# Fitting a helical minibinder to the loops of a C40 peptidase

A surface made mostly of loops poses an awkward chemical problem. Its backbone groups and small polar side chains must give up water when a binder arrives, while the rings among them offer only scattered nonpolar surface. Such was the site on this target, a C40 family peptidase from Pontibacter, or possibly one domain of it.

Target sequence: MERDWIRAGGDAPAGELITYAMSLMGTPYKYGGTTDSGFDCSGFTSHVFQEFGVPISRSSTTQSEDGIAVSRDEAQPGDLVIFTGTNPHVREPGHVGIVISEPGDTISFVHSSSNGGVKISQVEGTGYDVRFLGVRRVL

The starting binder had 63 residues and met the site with two helices.

Starting sequence: QVSYEEVKRVIQEIEEQLDQIDERIDEMVKNGYSDEEMEILWERFEYLDKLIMKLYELLKKLQ

Structure prediction before any mutation:
């Protein structure tokens, strides 16, 4: 197996990864899905990263422990953003997306939602702000 | 037995309700409502999300 991240030299092209992730917009949600015929939330993130030779864990719970912790205001394209599930009072990972916004901006992310499949959402000013748990950098 | 198409149709109806609730949650967050003021919306959101997840699981089995 070739090691594409080696060719990128640690500056793995988050832009190319994000471009690929965005090309999947509209892909339907699928329970347990990990392919472009349908994704669950962490299946989408693991699929995108795998296409660039960056293996991450399969579940949102384990993805919340991949890589290193990054402060909210330092989130950058290619970081994982971690949220609670739909009960924001349970402060355990239940959802995940891929950051597409620049550091210091309102966090925008691409994710596979049970409501609409692969789409872009924002953290600030939405219910995702209430659900926000943290950011992980795996690139 | 329920059909694949019937399950798909119900999923679409729930997606519409989730969109409406999601938009309402976002509006209330922007307007500074407290968690207590939003509790009914979060309950409804969680209920429909759990339901749609079960329906997606069923849809997978019917394929």
């Amino acid at each position: 197996m070739e090691r594409d991240w080696i060719r990128a030299g640690g500056d793995a092209p988050a832009g190319e990864l994000i471009t690929y992730a965005m090309s999947l917009m509209g892909t339907p949600y699928k329970y347990g899905g990990t392919t472009d015929s349908g994704f669950d939330c962490s299946g989408f993130t693991s699929h995108v990263f795998q296409e660039f030779g960056v293996p991450i864990s399969r579940s949102s719970t384990t993805q919340s422990e991949d890589g290193i912790a990054v402060s909210r205001d330092e989130a950058q394209p290619g970081d994982l953003v971690i949220f609670t599930g739909t009960n924001p009072h349970v402060r355990e990972p239940g959802h995940v997306g891929i950051v597409i916004s620049e550091p210091g901006d309102t966090i925008s992310f691409v994710h596979s939602s049970s409501n609409g499949g692969v789409k872009i959402s924002q953290v600030e000013g939405t219910g995702y702000d209430v659900r926000f748990l943290g950011v992980r950098r795996v690139l | 037995q329920v059909s694949y198409e019937e399950v798909k149709r119900v999923i679409q109806e729930i997606e519409e309700q989730l969109d409406q609730i999601d938009e309402r949650i976002d509006e209330m967050v922007k307007n500074g409502y407290s968690d207590e003021e939003m509790e009914i919306l979060w309950e409804r959101f969680e209920y429909l999300d759990k339901l749609i997840m079960k329906l997606y699981e069923l849809l997978k089995k019917l394929q």

All complexes were modeled, so the structures and binding outcomes here are predictions rather than measurements. Each design was made from, and compared with, the best one so far, called the working design. Target residues are always identified as such; all others belong to the binder.

## Facing the target's Asn115 and tyrosine loop

The first design combined p.Asp22Glu in helix 1 with p.Met53Asn in helix 2. Asp22 had made no lasting contact, and Met53 had rested against target Tyr29. For predicted binding, the pair was strongly beneficial, and this became the working design. Glu22 hydrogen-bonded to target Asn115, probably thanks to its extra methylene, and Asn53 to target Tyr29. Either edit, or both, could have supplied the gain.

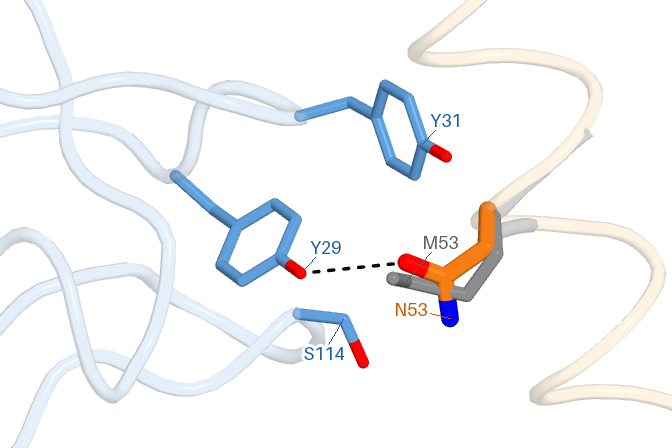
The p.Met53Asn edit beside target Tyr29, Tyr31 and Ser114, with the old side chain gray, the new one orange and target residues blue. Dashes in these pictures mark polar contacts in a single prediction; the text follows the consensus of the predictions, so the two can differ.

The edit p.Glu57Arg reversed the charge of a residue lying against target Tyr31. It was a neutral change for predicted binding and was not kept. Arg57 still touched the ring, although the hydrogen bonds from Asn53 to target Tyr29 and from Tyr56 to the backbone of target Ser114 disappeared. The ring apparently accepted a long side chain of either charge.

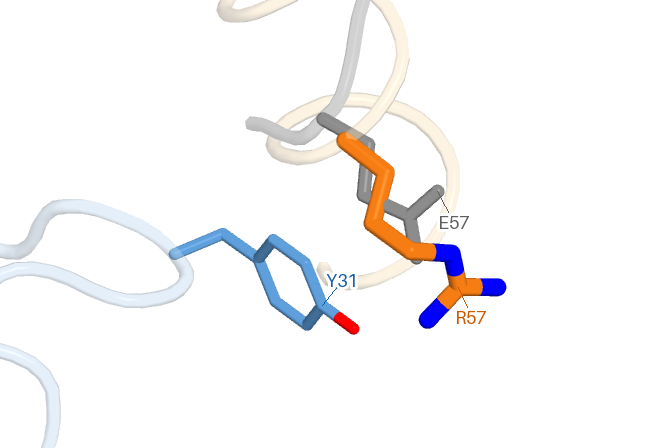
The p.Glu57Arg edit beside target Tyr31.

In helix 1, p.Glu15Gln altered a residue that only grazed target Ser114, Asn115 and Gly116. Incorporating it was predicted to boost affinity, and it was carried forward. Gln15 settled against target Asn115, while Asn53 lost its hydrogen bond. An amide is cheaper to strip of water than a carboxylate and can donate hydrogen bonds, which may have suited this uncharged stretch.

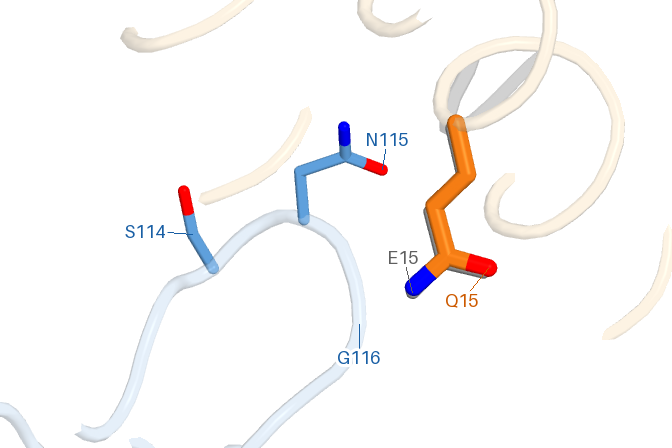
The p.Glu15Gln edit near target Ser114, Asn115 and Gly116.

## Along the polar loops

The next design paired p.Glu46Leu with p.Tyr56Leu. Glu46 had lain against target Thr86 and Asn87; Tyr56 had contacted target Tyr29 and Ser114 and hydrogen-bonded to the serine's backbone. With both leucines in place, the target was predicted to be engaged far worse than by the working design, and the edits were dropped. No reliable complex emerged. Leucine side chains cannot hydrogen-bond, a plausible handicap here, but the two effects could not be separated.

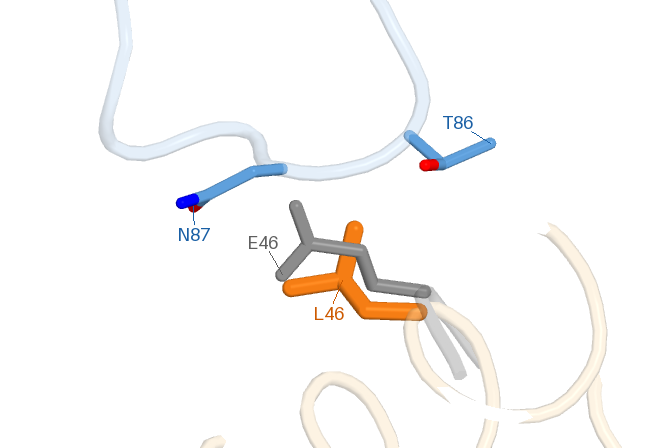
The p.Glu46Leu edit near target Thr86 and Asn87.

The edits p.Glu22Ser, p.Lys30Ile and p.Asp49Glu came together. Glu22 had bonded to target Asn115, Lys30 had touched target Gly125, and Asp49 had hydrogen-bonded to target Thr86 and Ser114. The expected effect on affinity was severely detrimental, so none was kept. The binder's placement became uncertain. Shortening one hydrogen-bonding side chain and lengthening another might have misaligned both, though the isoleucine could also have contributed.

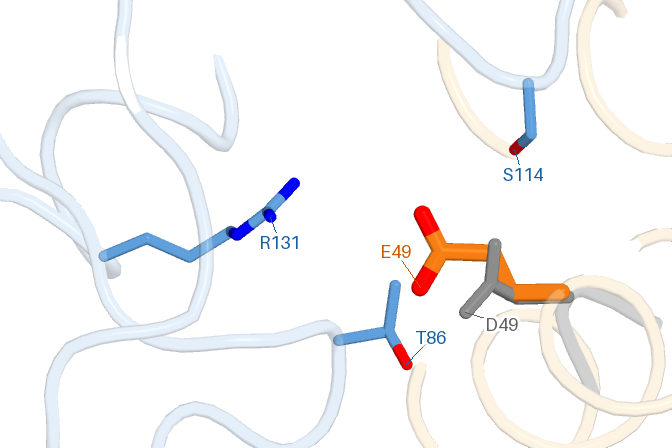
The p.Asp49Glu edit near target Thr86, Ser114 and Arg131, with the variant overlaid on the earlier pose.

## Around the target's Gly127

The edit p.Asp26Thr replaced a helix 1 residue that sat against target Thr126 and hydrogen-bonded to the backbone of target Gly127. For predicted binding, it was very harmful and was discarded. The modeled arrangement was too uncertain to give contacts. Threonine branches close to the backbone, and its hydroxyl probably could not reach where the aspartate oxygen had been.

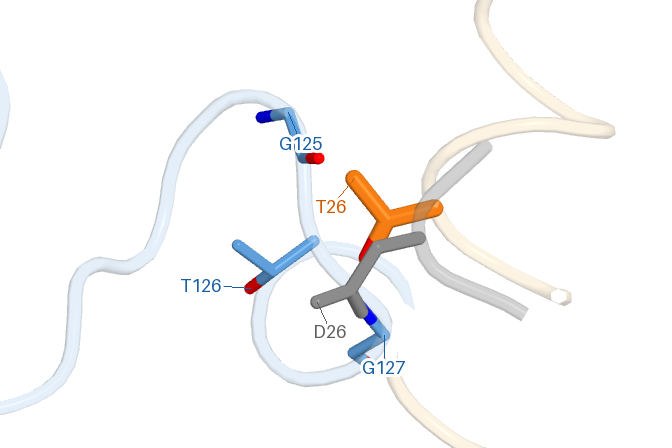
The p.Asp26Thr edit near target Gly125, Thr126 and Gly127, with the variant overlaid on the earlier pose.

At the same position, p.Asp26Tyr put an aromatic ring in place of the carboxylate bonded to target Gly127. This was a major predicted setback, and Asp26 stayed. Again there was no dependable complex. The ring was probably too bulky for so close an approach to the target's backbone, with its hydroxyl too far out to substitute.

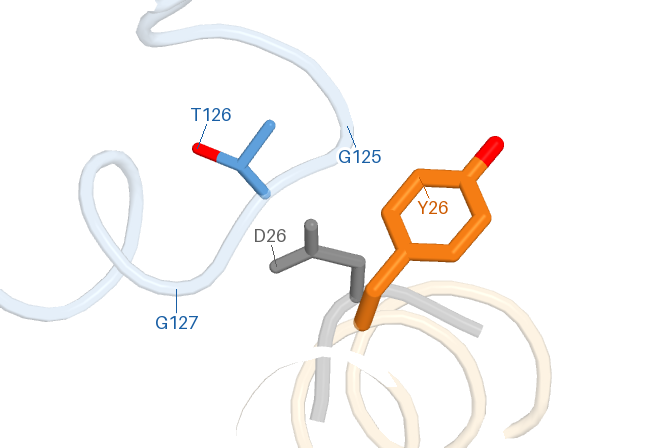
The p.Asp26Tyr edit near target Gly125, Thr126 and Gly127.

In helix 2, p.Trp42Arg changed the residue nestled among target Pro88, Gly127, Val130 and Arg131. Incorporating it was predicted to reduce affinity sharply, and it was rejected. The binder could not be placed with confidence. Arginine likely failed to replace the indole's broad nonpolar face, and it would have brought a positive charge close to target Arg131.

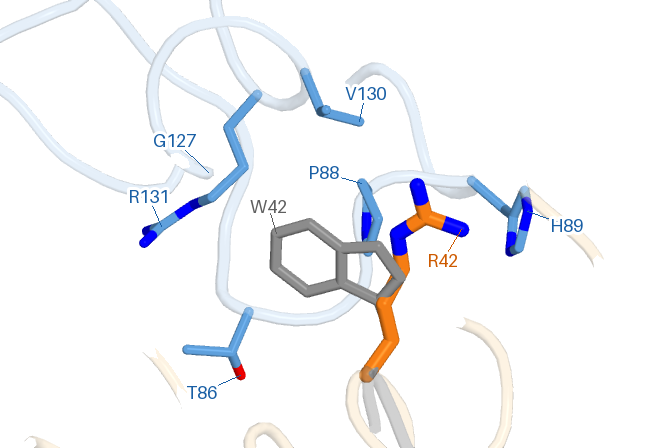
The p.Trp42Arg edit among target Thr86, Pro88, His89, Gly127, Val130 and Arg131, with the variant overlaid on the earlier pose.

Another design joined p.Glu22His to p.Asp35Leu. Glu22 had bonded to target Asn115, whereas Asp35, early in helix 2, had only brushed target His89. With these edits, modeled engagement was far worse than for the working design, which was retained. No trustworthy arrangement was found. Loss of the glutamate's hydrogen bond was a reasonable suspect, but this design alone could not assign the cause.

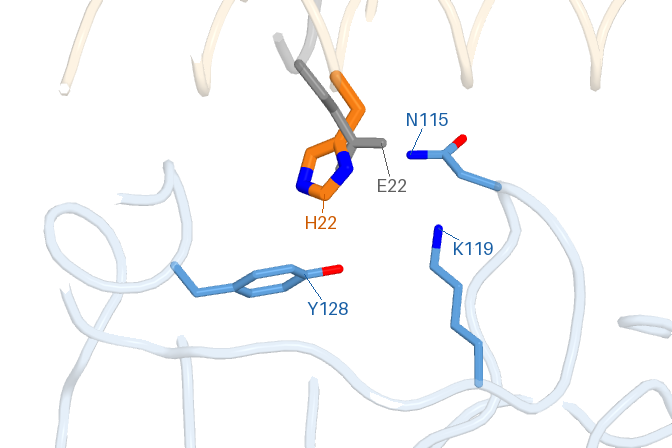
The p.Glu22His edit near target Asn115, Lys119 and Tyr128.

The edit p.Asp26Asn removed the charge from the side chain facing target Thr126 and Gly127. Essentially no effect on affinity was expected, and the working design kept its aspartate. Asn26 preserved both the packing and the backbone hydrogen bond, although Glu22 lost its bond to target Asn115. Together with the threonine and tyrosine results, this suggested that position 26 depended on shape and a well-placed oxygen more than on charge.

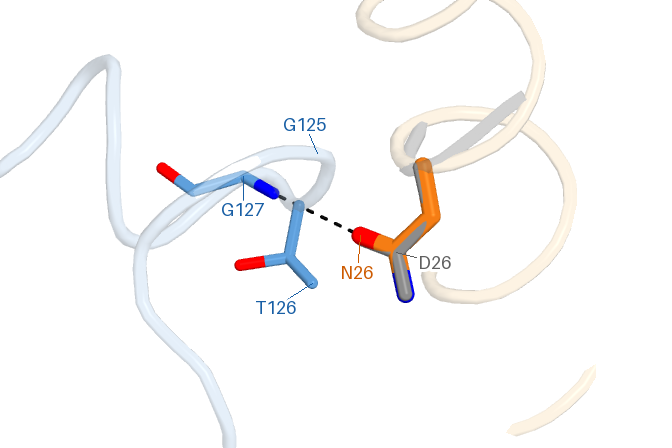
The p.Asp26Asn edit near target Gly125, Thr126 and Gly127.

## Helix 2 against the target's Thr86

The edit p.Phe45Leu trimmed a side chain resting on target Thr86. For predicted binding it was beneficial, and it joined the working design. Leu45 kept that contact. Elsewhere, Glu39 now touched and hydrogen-bonded to target His89, while Asp49 let go of target Ser114. The smaller side chain may have allowed helix 2 to settle differently, showing how an edit can matter beyond its own contacts.

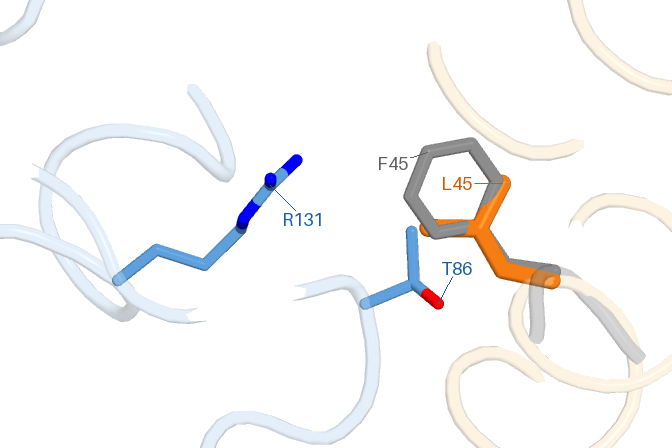
The p.Phe45Leu edit near target Thr86 and Arg131.

Next door, p.Glu46Asn shortened and neutralized the residue lying across target Thr86 and Asn87. The models treated it as a neutral change, and it was not adopted. Asn46 stayed against target Thr86 and hydrogen-bonded to it, but no longer reached target Asn87. The gain and loss seemed to cancel.

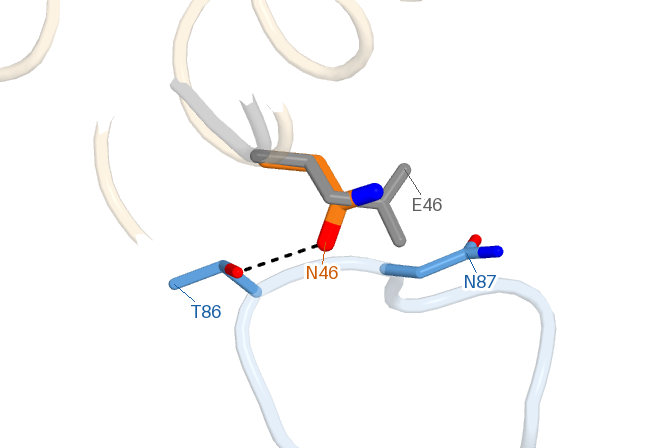
The p.Glu46Asn edit beside target Thr86 and Asn87.

The following design combined p.Glu46Asn with p.Tyr56Asn, changing both that glutamate and the tyrosine spanning target Tyr29 and Ser114. The pair was predicted to reduce affinity greatly and was set aside. Asn46 behaved as before, but Asn56 held no lasting contact. Gln15 lost its contact with target Asn115 and a hydrogen bond it had been making to the backbone of target Ser114, and Asp49 switched its bond from target Thr86 to target Ser114. Since p.Glu46Asn alone had been neutral, suspicion fell on position 56.

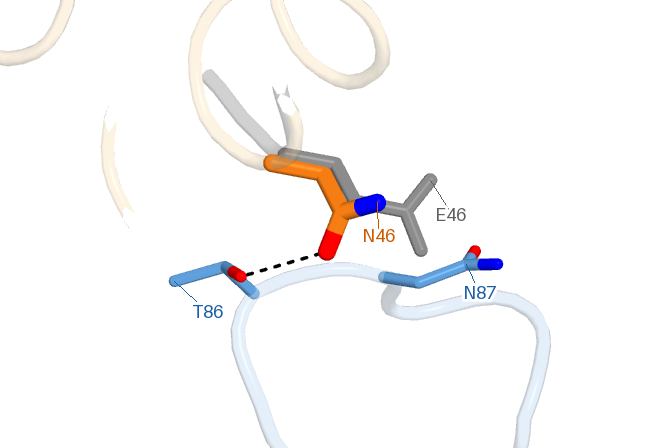
The p.Glu46Asn edit of this paired design, beside target Thr86 and Asn87.

## Around the target's Ser114

The edit p.Ile52Val took one carbon from a helix 2 residue packed against target Ser114. With it in place, the target was predicted to be engaged worse than by the working design, so Ile52 remained. Val52 only skimmed the serine, and Lys60 lost a hydrogen bond to the backbone of target Tyr31. Asp49 regained its bond to target Ser114, but that apparently could not offset the looser fit.

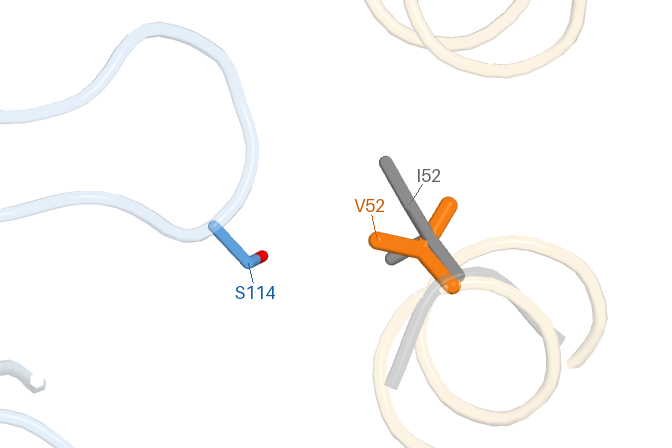
The p.Ile52Val edit beside target Ser114.

One design gathered p.Leu18Met, p.Asp26Asn and p.Tyr56Asn. Leu18 had touched target Asn115, Asp26 target Thr126 and Gly127, and Tyr56 target Tyr29 and Ser114. The expected effect on affinity was strongly detrimental, and the set was dropped. Met18 and Asn26 kept their predecessors' contacts, whereas Asn56 found no stable partner. Gln15 withdrew from target Ser114 and Asn115, and Leu45 from target Thr86, though Asp49 bonded to target Ser114. The missing tyrosine again seemed the likeliest cause.

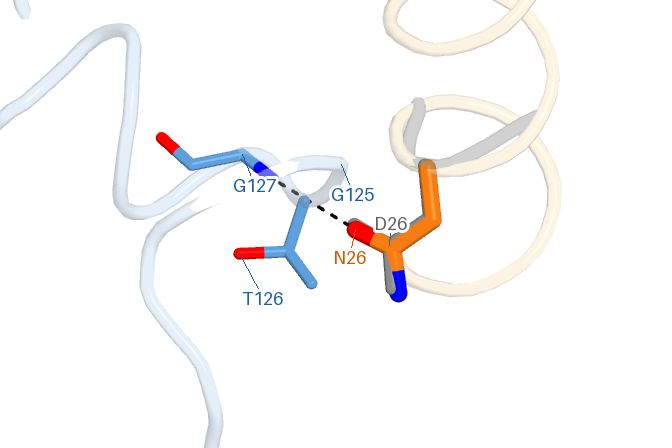
The p.Asp26Asn edit of this combined design, near target Gly125, Thr126 and Gly127.

Then p.Tyr56Asn was made alone, replacing the ring between target Tyr29 and Ser114. For predicted binding it was very harmful, and it was not kept. Asn56 scarcely reached target Tyr29. Gln15 left target Asn115, Lys60 lost its bond to target Tyr31, and Asp49 again traded its bond to target Thr86 for one to target Ser114. This edit was thus sufficient for a large loss, probably because asparagine could neither fill the ring's space nor match its hydroxyl's reach.

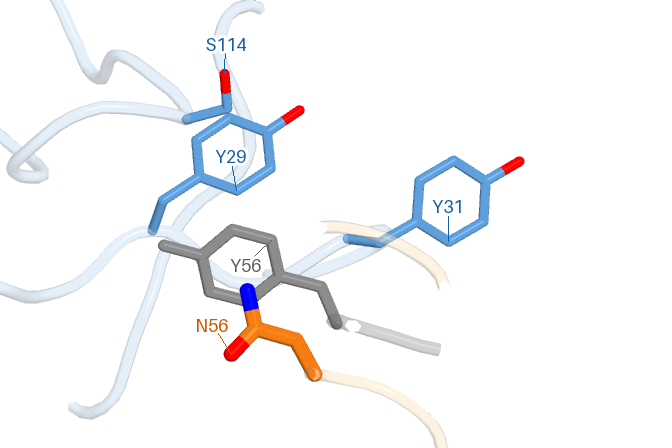
The p.Tyr56Asn edit near target Tyr29, Tyr31 and Ser114.

## The two ends of the interface

The edits p.Leu18Met, p.Lys30Arg and p.Asp35Leu were introduced together. Leu18 had lain against target Asn115 and Lys30 against target Gly125, while Asp35 had no persistent contact. The set was a predicted improvement and became the working design. Met18 only lightly touched target Ser114 and Asn115, Arg30 stayed on target Gly125, and Leu35 lay against target Pro88 and His89. Covering those rings with a nonpolar side chain was a plausible source of the gain, though no edit was isolated. Leucine's acceptability here also pointed to p.Glu22His as the problem in their earlier pairing.

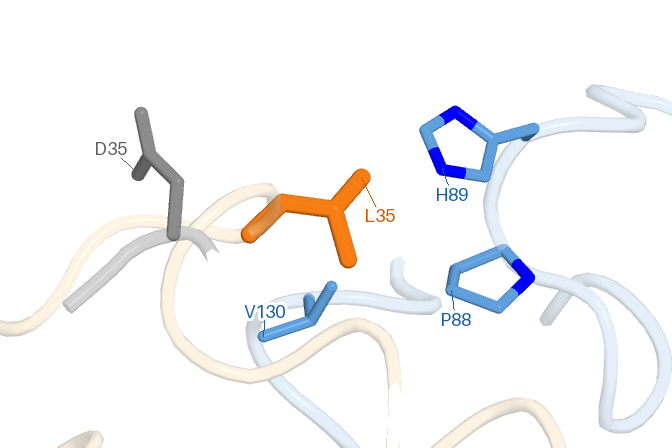
The p.Asp35Leu edit near target Pro88, His89 and Val130, with the old binder overlaid on the new pose.

The edit p.Tyr56Gln placed a longer amide than asparagine where tyrosine had met target Tyr29 and Ser114. Incorporating it was predicted to reduce affinity steeply, and Tyr56 stayed. Gln56 made only glancing contact with target Tyr29. Gln15 and Asp49 lost their hydrogen bonds to target Ser114 and Thr86, respectively, and Glu46 left target Asn87. Extra length evidently did not replace a rigid ring tipped with a hydroxyl.

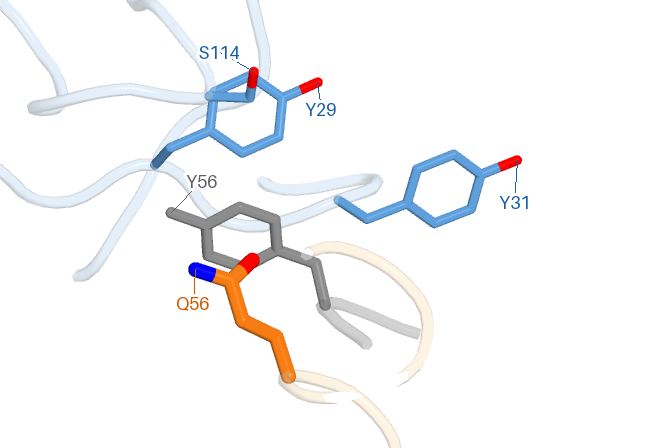
The p.Tyr56Gln edit near target Tyr29, Tyr31 and Ser114.

## What this target wants from a binder

The best design overall carried p.Glu15Gln, p.Leu18Met, p.Asp22Glu, p.Lys30Arg, p.Asp35Leu, p.Phe45Leu and p.Met53Asn. It was predicted to bind far better than the starting binder, with a confidently modeled interface.

Final sequence: QVSYEEVKRVIQEIQEQMDQIEERIDEMVRNGYSLEEMEILWERLEYLDKLINKLYELLKKLQ

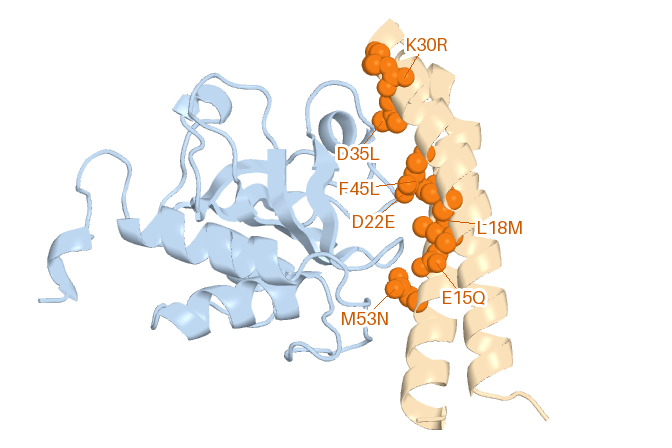
The whole final complex, with the target pale blue, the binder pale orange and side chains that differ from the start as orange spheres.

The predictions favored keeping Trp42 among target Pro88, Gly127, Val130 and Arg131, and Tyr56 across target Tyr29 and Ser114. They also favored a short, planar hydrogen-bond acceptor, aspartate or asparagine, at position 26 against the backbone of target Gly127.

Around these anchors, the favored design met target Ser114 and Asn115 with the polar side chains of Gln15, Asp19 and Glu22. Asp49 bonded to target Thr86, Glu39 to target His89 and Lys60 to the backbone of target Tyr31. Nonpolar size needed tuning: leucine was preferred to phenylalanine at 45, but isoleucine to valine at 52. Leu35 suited the target's proline and histidine rings, although its individual contribution was unknown. Positions 46 and 57 tolerated asparagine and arginine, respectively.

The predictions argued against arginine at 42, threonine or tyrosine at 26, and amides at 56. Leucine at 56, serine or histidine at 22, and glutamate at 49 also looked risky, though they appeared only alongside other edits. A new hydrogen bond was not enough to justify a change, since the one between Asp49 and target Ser114 repeatedly returned in designs predicted to bind worse.